The target was a 93-residue sequence from Edwardsiella tarda, annotated as an aryl-sulfate sulfotransferase and possibly representing one domain of it. The site was a mostly helical surface that mixed hydrophobic side chains with polar and charged ones, and the binder was a nanobody. All structures and binding effects described here were computed, and none was measured.

Target sequence: MCTVFSGQNPFNYTSSARSVRICGHVTSIRLENKFWQILESLAISQNKTLGQFISKLYMEALDNNIDMKNFSSLLRCSCLIHLENRVDQVNAA

Starting nanobody: QLQLVESGGGLVQAGGSMRLSCAASRNSDLYIVGWHRQAPGKQRELVAKILFTLTNYADSVKGRFTISRDNTKNTVYLQMNSLKVEDTAVYYCAAVSLLTGATYWGQGTQVTVSS

Co-folded model of the target and the binder:
Amino acid sequence: MCTVFSGQNPFNYTSSARSVRICGHVTSIRLENKFWQILESLAISQNKTLGQFISKLYMEALDNNIDMKNFSSLLRCSCLIHLENRVDQVNAA
Amino acid sequence: QLQLVESGGGLVQAGGSMRLSCAASRNSDLYIVGWHRQAPGKQRELVAKILFTLTNYADSVKGRFTISRDNTKNTVYLQMNSLKVEDTAVYYCAAVSLLTGATYWGQGTQVTVSS
């Protein structure tokens, strides 16, 4: 059984593979397009290309001994952590 | 293990200024950082937050406090101006890891504003 939410743009949950240079090596990463949009906006906010930003996250994960078994899942979760923290209202206390 | 070190607290007269600093113990960018405070007998409250380039402030400190990040030093600051006695509290920095979602707290620094 396929459950489709009415009104959501299908492009958002369609996945795309992109070739990204990480630490001198080209790696193919597959993410849903909504996650690519979020990663691109974060990279721009830090004055980085997408590849530079992803490489920095990769290096931070290595430096902190984070399990890199599924880097795509790590990137998706990073986007979610960002969004969870973005909408918090400081004055809601 | 990630540790946060606050510095800059102390005693200041009302109307004065003070800057708190929060630095990470490891090579980690501080993307998501909040300054919290806890006055005696009160619950800990968020007073300022920085998320990448976005900043938010509690109503009680807007216009007086400024949060900022120096990427070259991997340090987040809280500039506190026009201090009031009501600002007296222990101030804590808290960082949320973009990679794990875990929250890391500093040990806190006392800020005392005398009248």
């Amino acid at each position: 059984m396929c459950t489709v939410f009415s009104g959501q743009n299908p492009f958002n949950y369609t996945s795309s593979a992109r070739s990204v240079r990480i630490c001198g090596h080209v790696t193919s990463i597959r993410l849903e397009n909504k996650f690519w949009q979020i990663l691109e906006s974060l990279a721009i906010s830090q004055n980085k290309t997408l590849g530079q930003f992803i490489s920095k996250l990769y290096m931070e994960a290595l430096d902190n001994n984070i399990d890199m078994k599924n880097f795509s899942s790590l990137l998706r979760c990073s986007c979610l952590i960002h969004l969870e923290n973005r909408v918090d209202q400081v004055n809601a206390a | 293990q990630l540790q946060l070190v606050e510095s800059g607290g102390g005693l200041v007269q009302a109307g004065g200024s003070m800057r708190l600093s929060c630095a990470a113990s490891r090579n980690s960018d501080l993307y998501i950082v909040g300054w919290h405070r806890q006055a005696p007998g009160k619950q800990r409250e968020l007073v300022a937050k920085i998320l990448f380039t976005l900043t938010n402030y509690a109503d009680s400190v807007k216009g007086r406090f400024t949060i900022s990040r120096d990427n070259t030093k991997n340090t987040v600051y809280l500039q506190m101006n026009s201090l009031k006695v009501e600002d007296t509290a222990v101030y804590y920095c808290a960082a949320v890891s973009l990679l794990t979602g875990a929250t890391y707290w500093g040990q806190g620094t006392q800020v005392t504003v005398s009248s």

Residues were numbered sequentially along each chain, without an antibody numbering scheme. In the starting model, the binder's CDR1 lay against target Gln46, Phe53, Lys56 and Asn85. CDR2 reached from target Leu42 and Ser45 across to His82, Asn85 and Arg86, while CDR3 placed two leucines against a surface that included target Leu57, Ala61, Leu74 and Ser78.

## Mutant 1: Ser97→Asp

The binder was modified through Ser97→Asp, and its predicted affinity fell sharply. This CDR3 serine had only grazed target Ile81, yet with aspartate the binder could not be placed reliably. A negative charge may have been unwelcome in a loop lying against target Glu60, although no dependable contacts were available to confirm this. The starting design remained the running best.

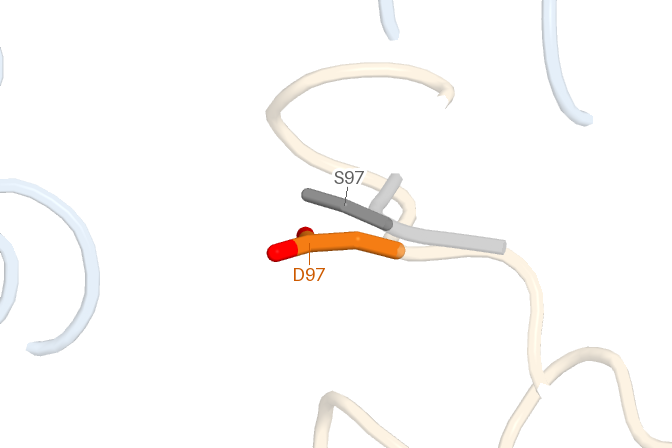
Binder Ser97→Asp, with the old side chain gray and the new one orange; target residues, blue in close-ups, were too distant to be drawn here. Here and below, any dashes link polar atoms that lie close in one sampled model; the text goes by what most predictions agree on, which may be fewer bonds.

## Mutant 2: Phe52→Trp/Gly101→Ala

When Phe52→Trp/Gly101→Ala was introduced into the running best, predicted binding weakened. In CDR2, Phe52 had rested on target Leu42, Gln46 and Phe53. Tryptophan left the two hydrophobic residues, lying against Ser45 and Gln46 and hydrogen bonding to the Ser45 backbone. In CDR3, Ala101 pressed on target Ile81, which glycine had scarcely reached.

The binder shifted, its Tyr31 gaining a hydrogen bond to target His82 and its Lys49 losing one to the target Asn85 backbone. The larger ring may have fitted poorly, but neither substitution was tested alone, and both were dropped.

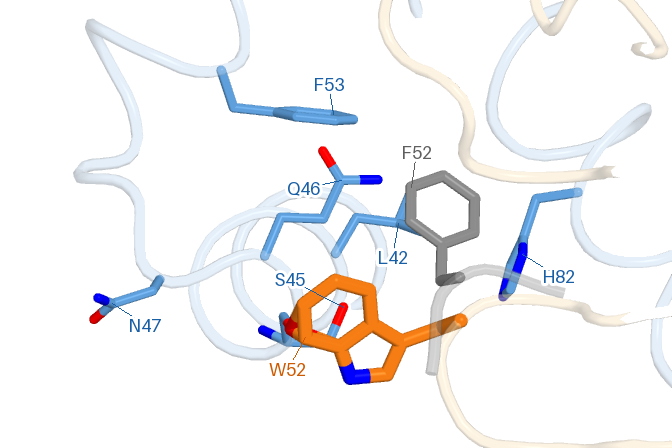
Binder Phe52→Trp among target Leu42, Ser45, Gln46, Phe53 and His82.

## Mutant 3: Tyr57→Phe

What Tyr57→Phe produced was tighter predicted binding. The CDR2 tyrosine had made no lasting contact with the target, and phenylalanine only brushed target Val90. Removing the hydroxyl may have suited that nonpolar neighbor, but so faint a contact did not explain the gain. This mutant became the running best.

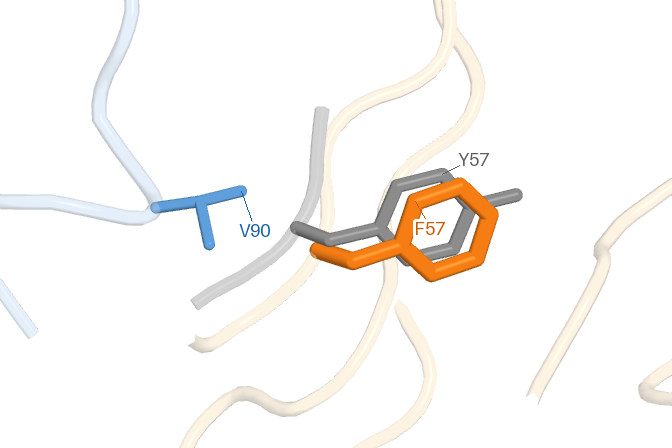
Binder Tyr57→Phe near target Val90.

## Mutant 4: Leu51→Tyr

With Leu51→Tyr as the modification, computed affinity dropped steeply. The CDR2 leucine had lain against target Asn85 and Arg86. Tyrosine kept both partners and added target His82, hydrogen bonding to its side chain and backbone. These added contacts did not account for the loss, though the rigid ring may have been costly to accommodate. Leucine stayed.

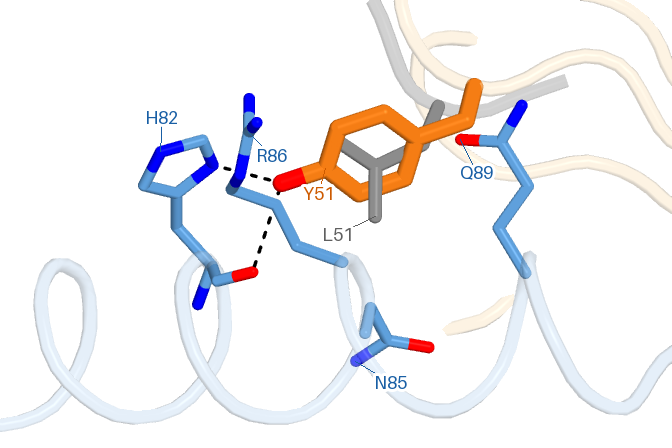
Binder Leu51→Tyr beside target His82, Asn85, Arg86 and Gln89.

## Mutant 5: Leu99→Ile

When Leu99→Ile entered the running best, modelled binding improved. Both isomers occupied the same CDR3 contact patch, formed by target Leu57, Glu60, Ala61, Ile66 and Leu74. Nearby, binder Ser97 gained a hydrogen bond to target Glu60, and binder Thr100 met target Asn64. Binder Asp29 no longer sat close to the like charge of Glu60.

Against this, binder Arg26 lost its hydrogen bond to the target Asp63 backbone, and binder Leu98 its packing against target Ser78. Branching closer to the backbone may have seated the loop more favorably overall. Ile99 was carried forward with Phe57.

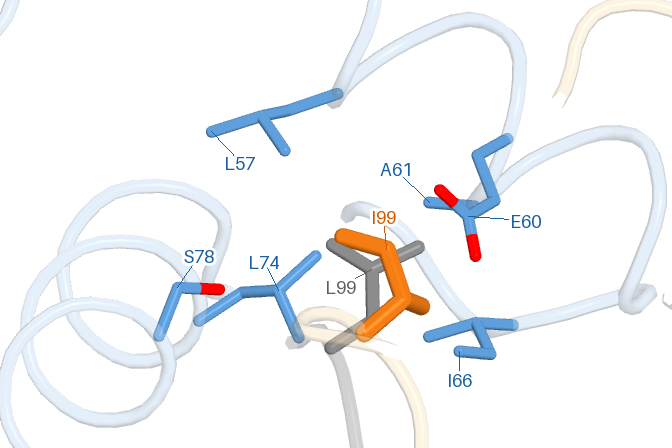
Binder Leu99→Ile with target Leu57, Glu60, Ala61, Ile66, Leu74 and Ser78.

## Mutant 6: Ser97→Phe

Ser97→Phe produced much weaker predicted binding. The serine's hydrogen bond to target Glu60 gave way to a glancing contact, and binder Ile99 also lost touch with that glutamate. A bulky ring with no hydrogen bond donor was probably a poor replacement for a small hydroxyl group beside a carboxylate. Serine was retained.

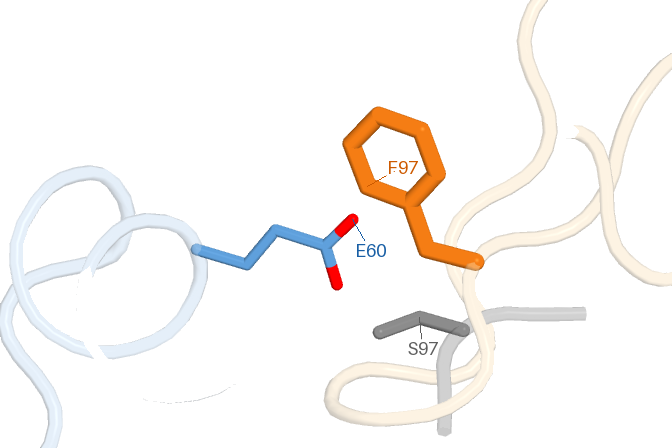
Binder Ser97→Phe next to target Glu60.

## Mutant 7: Asp29→Glu/Leu51→Gln

The binder was altered through Asp29→Glu/Leu51→Gln, and its expected affinity rose. In CDR1, glutamate preserved the packing and salt bridge that aspartate had made with target Lys56. Gln51 kept leucine's contacts with target Asn85 and Arg86, reached His82, and hydrogen bonded to the His82 side chain and to the backbones of His82 and Arg86.

A flexible amide, able both to donate and to accept hydrogen bonds, plausibly suited this polar stretch. The contacts changed at position 51, but the gain could be assigned only to the pair. Both substitutions joined the running best.

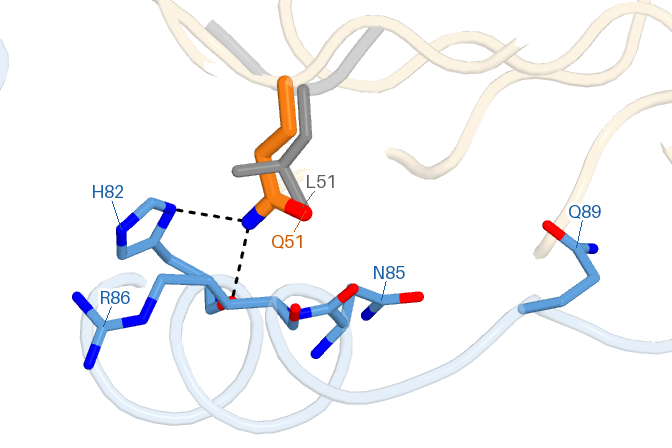
Binder Leu51→Gln beside target His82, Asn85, Arg86 and Gln89.

## Mutant 8: Val96→Ile/Ser97→Arg

Introducing Val96→Ile/Ser97→Arg weakened computed binding. In CDR3, isoleucine touched target Asn85 as valine had, while arginine replaced serine's hydrogen bond to target Glu60 with a salt bridge. Binder Leu98 traded packing on target Ile81 for Ser78, binder Ile32 left target Asn85, and binder Asn71 lost a hydrogen bond to the target Gln46 backbone. The combined extra bulk may have disturbed more than the salt bridge repaid. Neither substitution was kept.

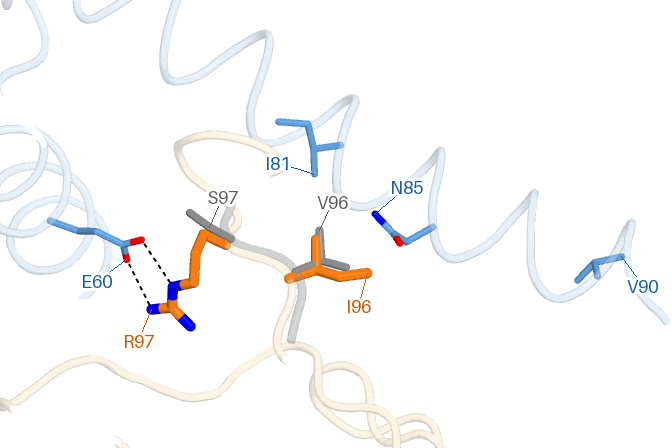
Binder Val96→Ile/Ser97→Arg with target Glu60, Ile81, Asn85 and Val90.

## Mutant 9: Ile99→Leu

What the reversion Ile99→Leu produced was weaker predicted binding. Leucine covered the same target Leu57, Glu60, Ala61 and Leu74 and added Ile66, while binder Leu98 gained packing on target Ser78 but left Leu57. The hydrogen bonds from binder Ser97 to target Glu60 and from binder Asn71 to target Gln46 disappeared. As in mutant 5, isoleucine seemed to act through the placement of other binder residues, and it stayed.

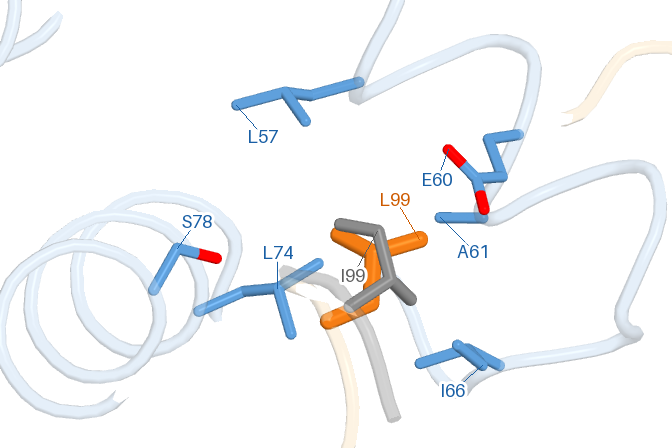
Binder Ile99→Leu among target Leu57, Glu60, Ala61, Ile66, Leu74 and Ser78.

## Mutant 10: Leu98→Arg/Thr103→Ile

The binder was changed through Leu98→Arg/Thr103→Ile, both in CDR3, and its predicted affinity fell far below that of the running best. Leu98 had nestled against target Leu57, Ile81 and His82, its backbone hydrogen bonded to target Ser78, whereas Thr103 had no consistent partner. The mutant gave no trustworthy bound arrangement. Forcing a charge into a largely hydrophobic spot was the likelier cause, though the substitutions were not separated. Both were discarded.

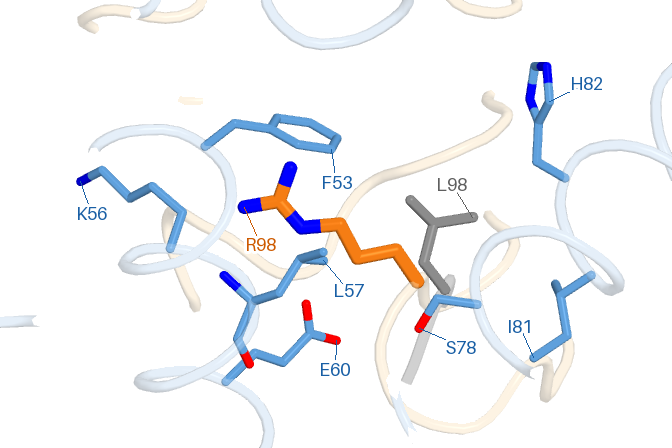
Binder Leu98→Arg, laid onto the earlier design's pose, with target Phe53, Leu57, Glu60, Ser78, Ile81 and His82.

## Mutant 11: Gln51→Tyr

When Gln51→Tyr was introduced, modelled binding was greatly weakened. Tyrosine retained the hydrogen bonds to target His82 and extended its packing to Gln89, but lacked glutamine's bond to the Arg86 backbone. Binder Lys49 and Asn71 lost their bonds to the backbones of target Asn85 and Gln46, and binder Phe52 parted from His82. Tyrosine had now fared badly against both leucine and glutamine, suggesting that the ring was too bulky here. Gln51 remained.

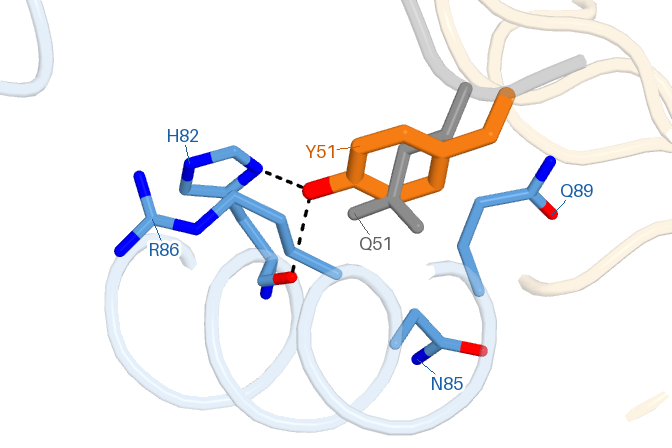
Binder Gln51→Tyr with target His82, Asn85, Arg86 and Gln89.

## Mutant 12: Val96→Ser

The result of Val96→Ser was weaker predicted binding. Valine had leaned on target Asn85, which the smaller serine hardly reached, and the hydrogen bond from binder Asn71 to target Gln46 was again absent. Valine's nonpolar bulk probably helped support this part of the interface, and it was kept.

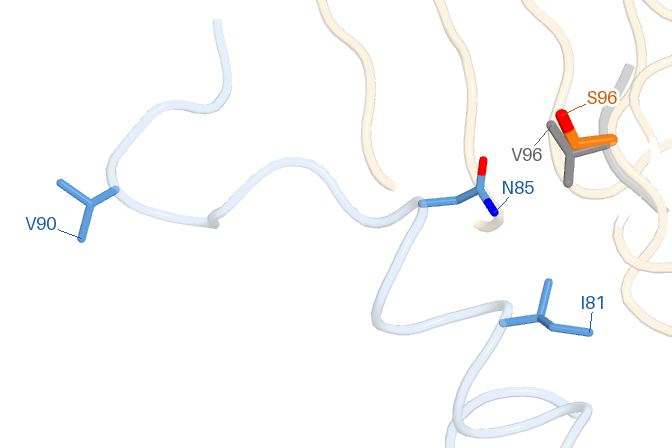
Binder Val96→Ser near target Ile81, Asn85 and Val90.

## Mutant 13: Ile32→Phe

With Ile32→Phe in CDR1, the binder's computed affinity fell. Either side chain contacted target Asn85, but with phenylalanine that asparagine lost its backbone hydrogen bond to binder Lys49 and its packing with binder Val96. Binder Tyr31 gained a contact with target Lys48. The ring may have crowded out the other partners of Asn85, and the running best was unchanged.

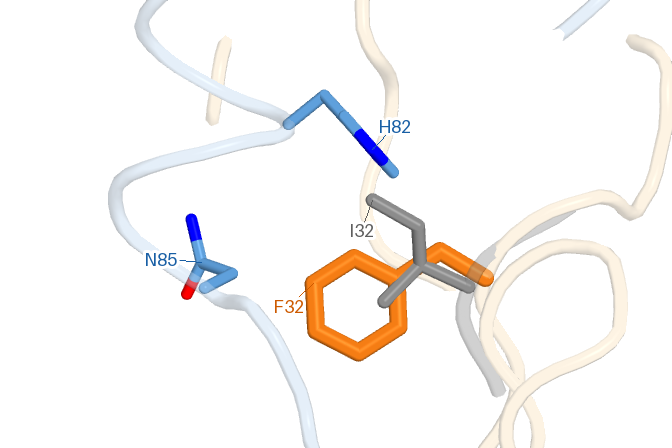
Binder Ile32→Phe beside target His82 and Asn85.

## Mutant 14: Tyr31→Trp

Once Tyr31→Trp was placed in the running best, predicted binding was much poorer. The CDR1 tyrosine had rested on target Gln46 and Phe53, whereas tryptophan lay against target Glu60 and hydrogen bonded to it. The binder moved, bringing its Leu30 onto target Phe53, Lys56 and Leu57. Binder Gln51 lost its packing on target Asn85 and its bonds to the His82 and Arg86 backbones. The indole apparently could not take tyrosine's place without displacing CDR2, and it was not adopted.

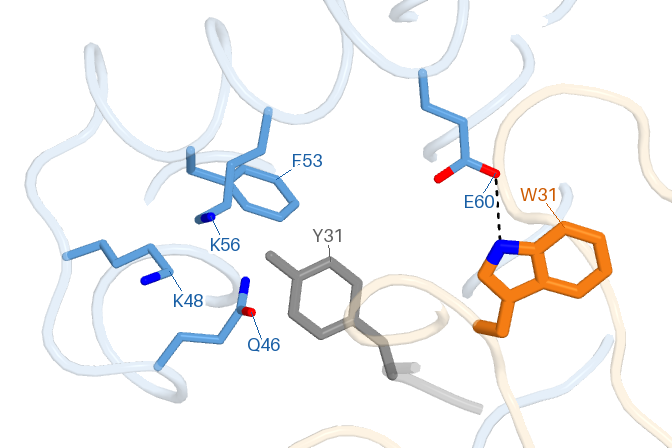
Binder Tyr31→Trp with target Gln46, Lys48, Phe53, Lys56 and Glu60.

## Mutant 15: Leu54→Arg/Leu98→Ser

What Leu54→Arg/Leu98→Ser produced was far weaker expected binding. In CDR2, Leu54 had lain along target Arg86, while Leu98 had contacted target Leu57, Ile81 and His82. The mutant's position on the target was too uncertain to give new contacts. Arginine might have been repelled by Arg86, and serine might have left a hydrophobic space unfilled, so either could have contributed. Both leucines stayed.

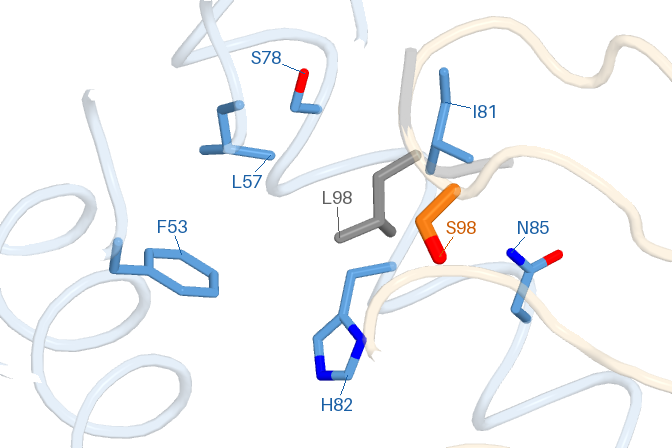
Binder Leu98→Ser with target Phe53, Leu57, Ser78, Ile81, His82 and Asn85.

## Mutant 16: Ile99→Met

The binder was modified through Ile99→Met, and its predicted affinity declined. Methionine met target Leu57, Glu60, Ala61 and Leu74 just as isoleucine had, so the contacts offered no explanation. Like leucine, it lacked the β-branch that may have steadied the loop. Isoleucine was retained.

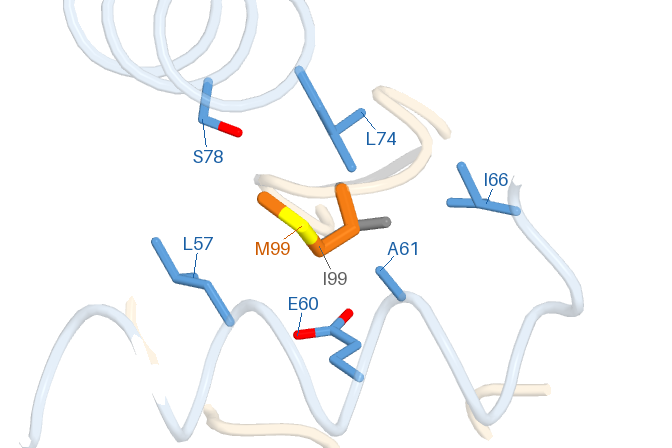
Binder Ile99→Met among target Leu57, Glu60, Ala61, Ile66, Leu74 and Ser78.

## Mutant 17: Phe52→Val

When Phe52→Val was introduced, computed binding weakened severely. Phenylalanine had spanned target Leu42, Gln46, Phe53 and His82. Valine reached only target Ser45, which binder Thr53 no longer touched. Binder Lys49 and Gln51 found new contacts at target Val87, but these apparently could not offset the lost aromatic packing. The substitution was dropped.

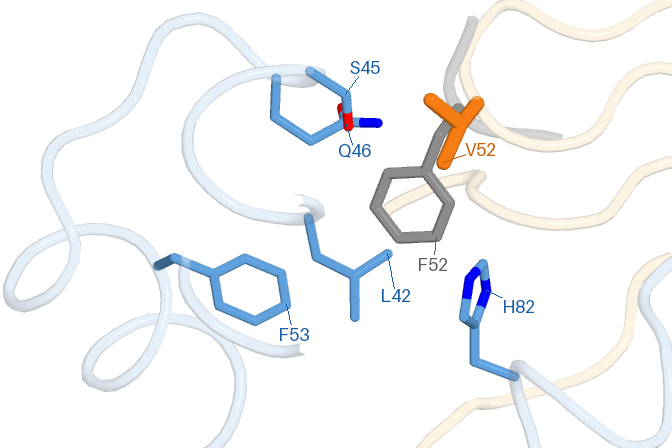
Binder Phe52→Val with target Leu42, Ser45, Gln46, Phe53 and His82.

## The resulting design

Mutant 7 was the best overall, carrying Asp29→Glu/Leu51→Gln/Tyr57→Phe/Leu99→Ile relative to the start. It was predicted to bind far better than the starting nanobody, and its interface was modelled with confidence.

Final nanobody: QLQLVESGGGLVQAGGSMRLSCAASRNSELYIVGWHRQAPGKQRELVAKIQFTLTNFADSVKGRFTISRDNTKNTVYLQMNSLKVEDTAVYYCAAVSLITGATYWGQGTQVTVSS

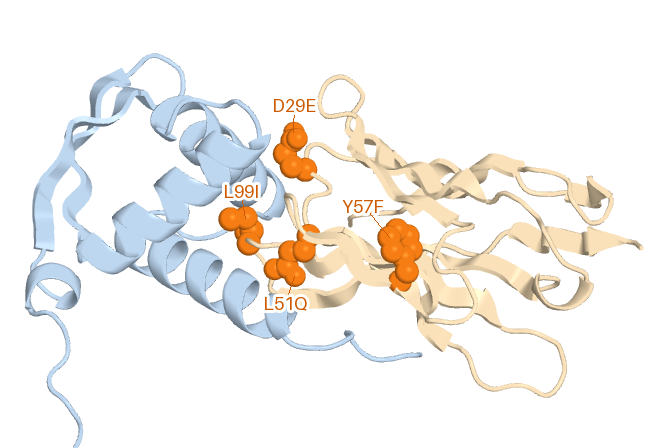
The whole final complex, with the target pale blue, the binder pale orange and the side chains that differed from the start as orange spheres.

## What the predictions favored

The predictions favored closely sized hydrophobic side chains at the heart of the interface. Binder Tyr31 and Phe52 set single aromatic rings against target Gln46 and Phe53, and binder Leu98 lay among target Leu57, Ile81 and His82. At binder position 99, facing target Leu57, Ala61 and Leu74, isoleucine outperformed both leucine and methionine. Binder Ile32 and Val96 supplied compact aliphatic packing on target Asn85.

Around these, the preferred design used slender or small polar residues: Gln51 toward target His82 and Arg86, Ser97 toward target Glu60, and Glu29 toward target Lys56, with Glu29 and Gln51 supported as a pair. Phenylalanine was preferred to tyrosine at binder position 57, for no clear structural reason.

The predictions argued against aromatic rings at binder positions 32, 51 and 97, tryptophan at 31, aspartate at 97, and smaller side chains at 52 or 96. Tryptophan at 52, arginine at 97 and polar or charged replacements for Leu98 also fared poorly, though only in paired substitutions. An added hydrogen bond or salt bridge was not enough to raise predicted affinity, particularly when it came at the expense of neighboring contacts.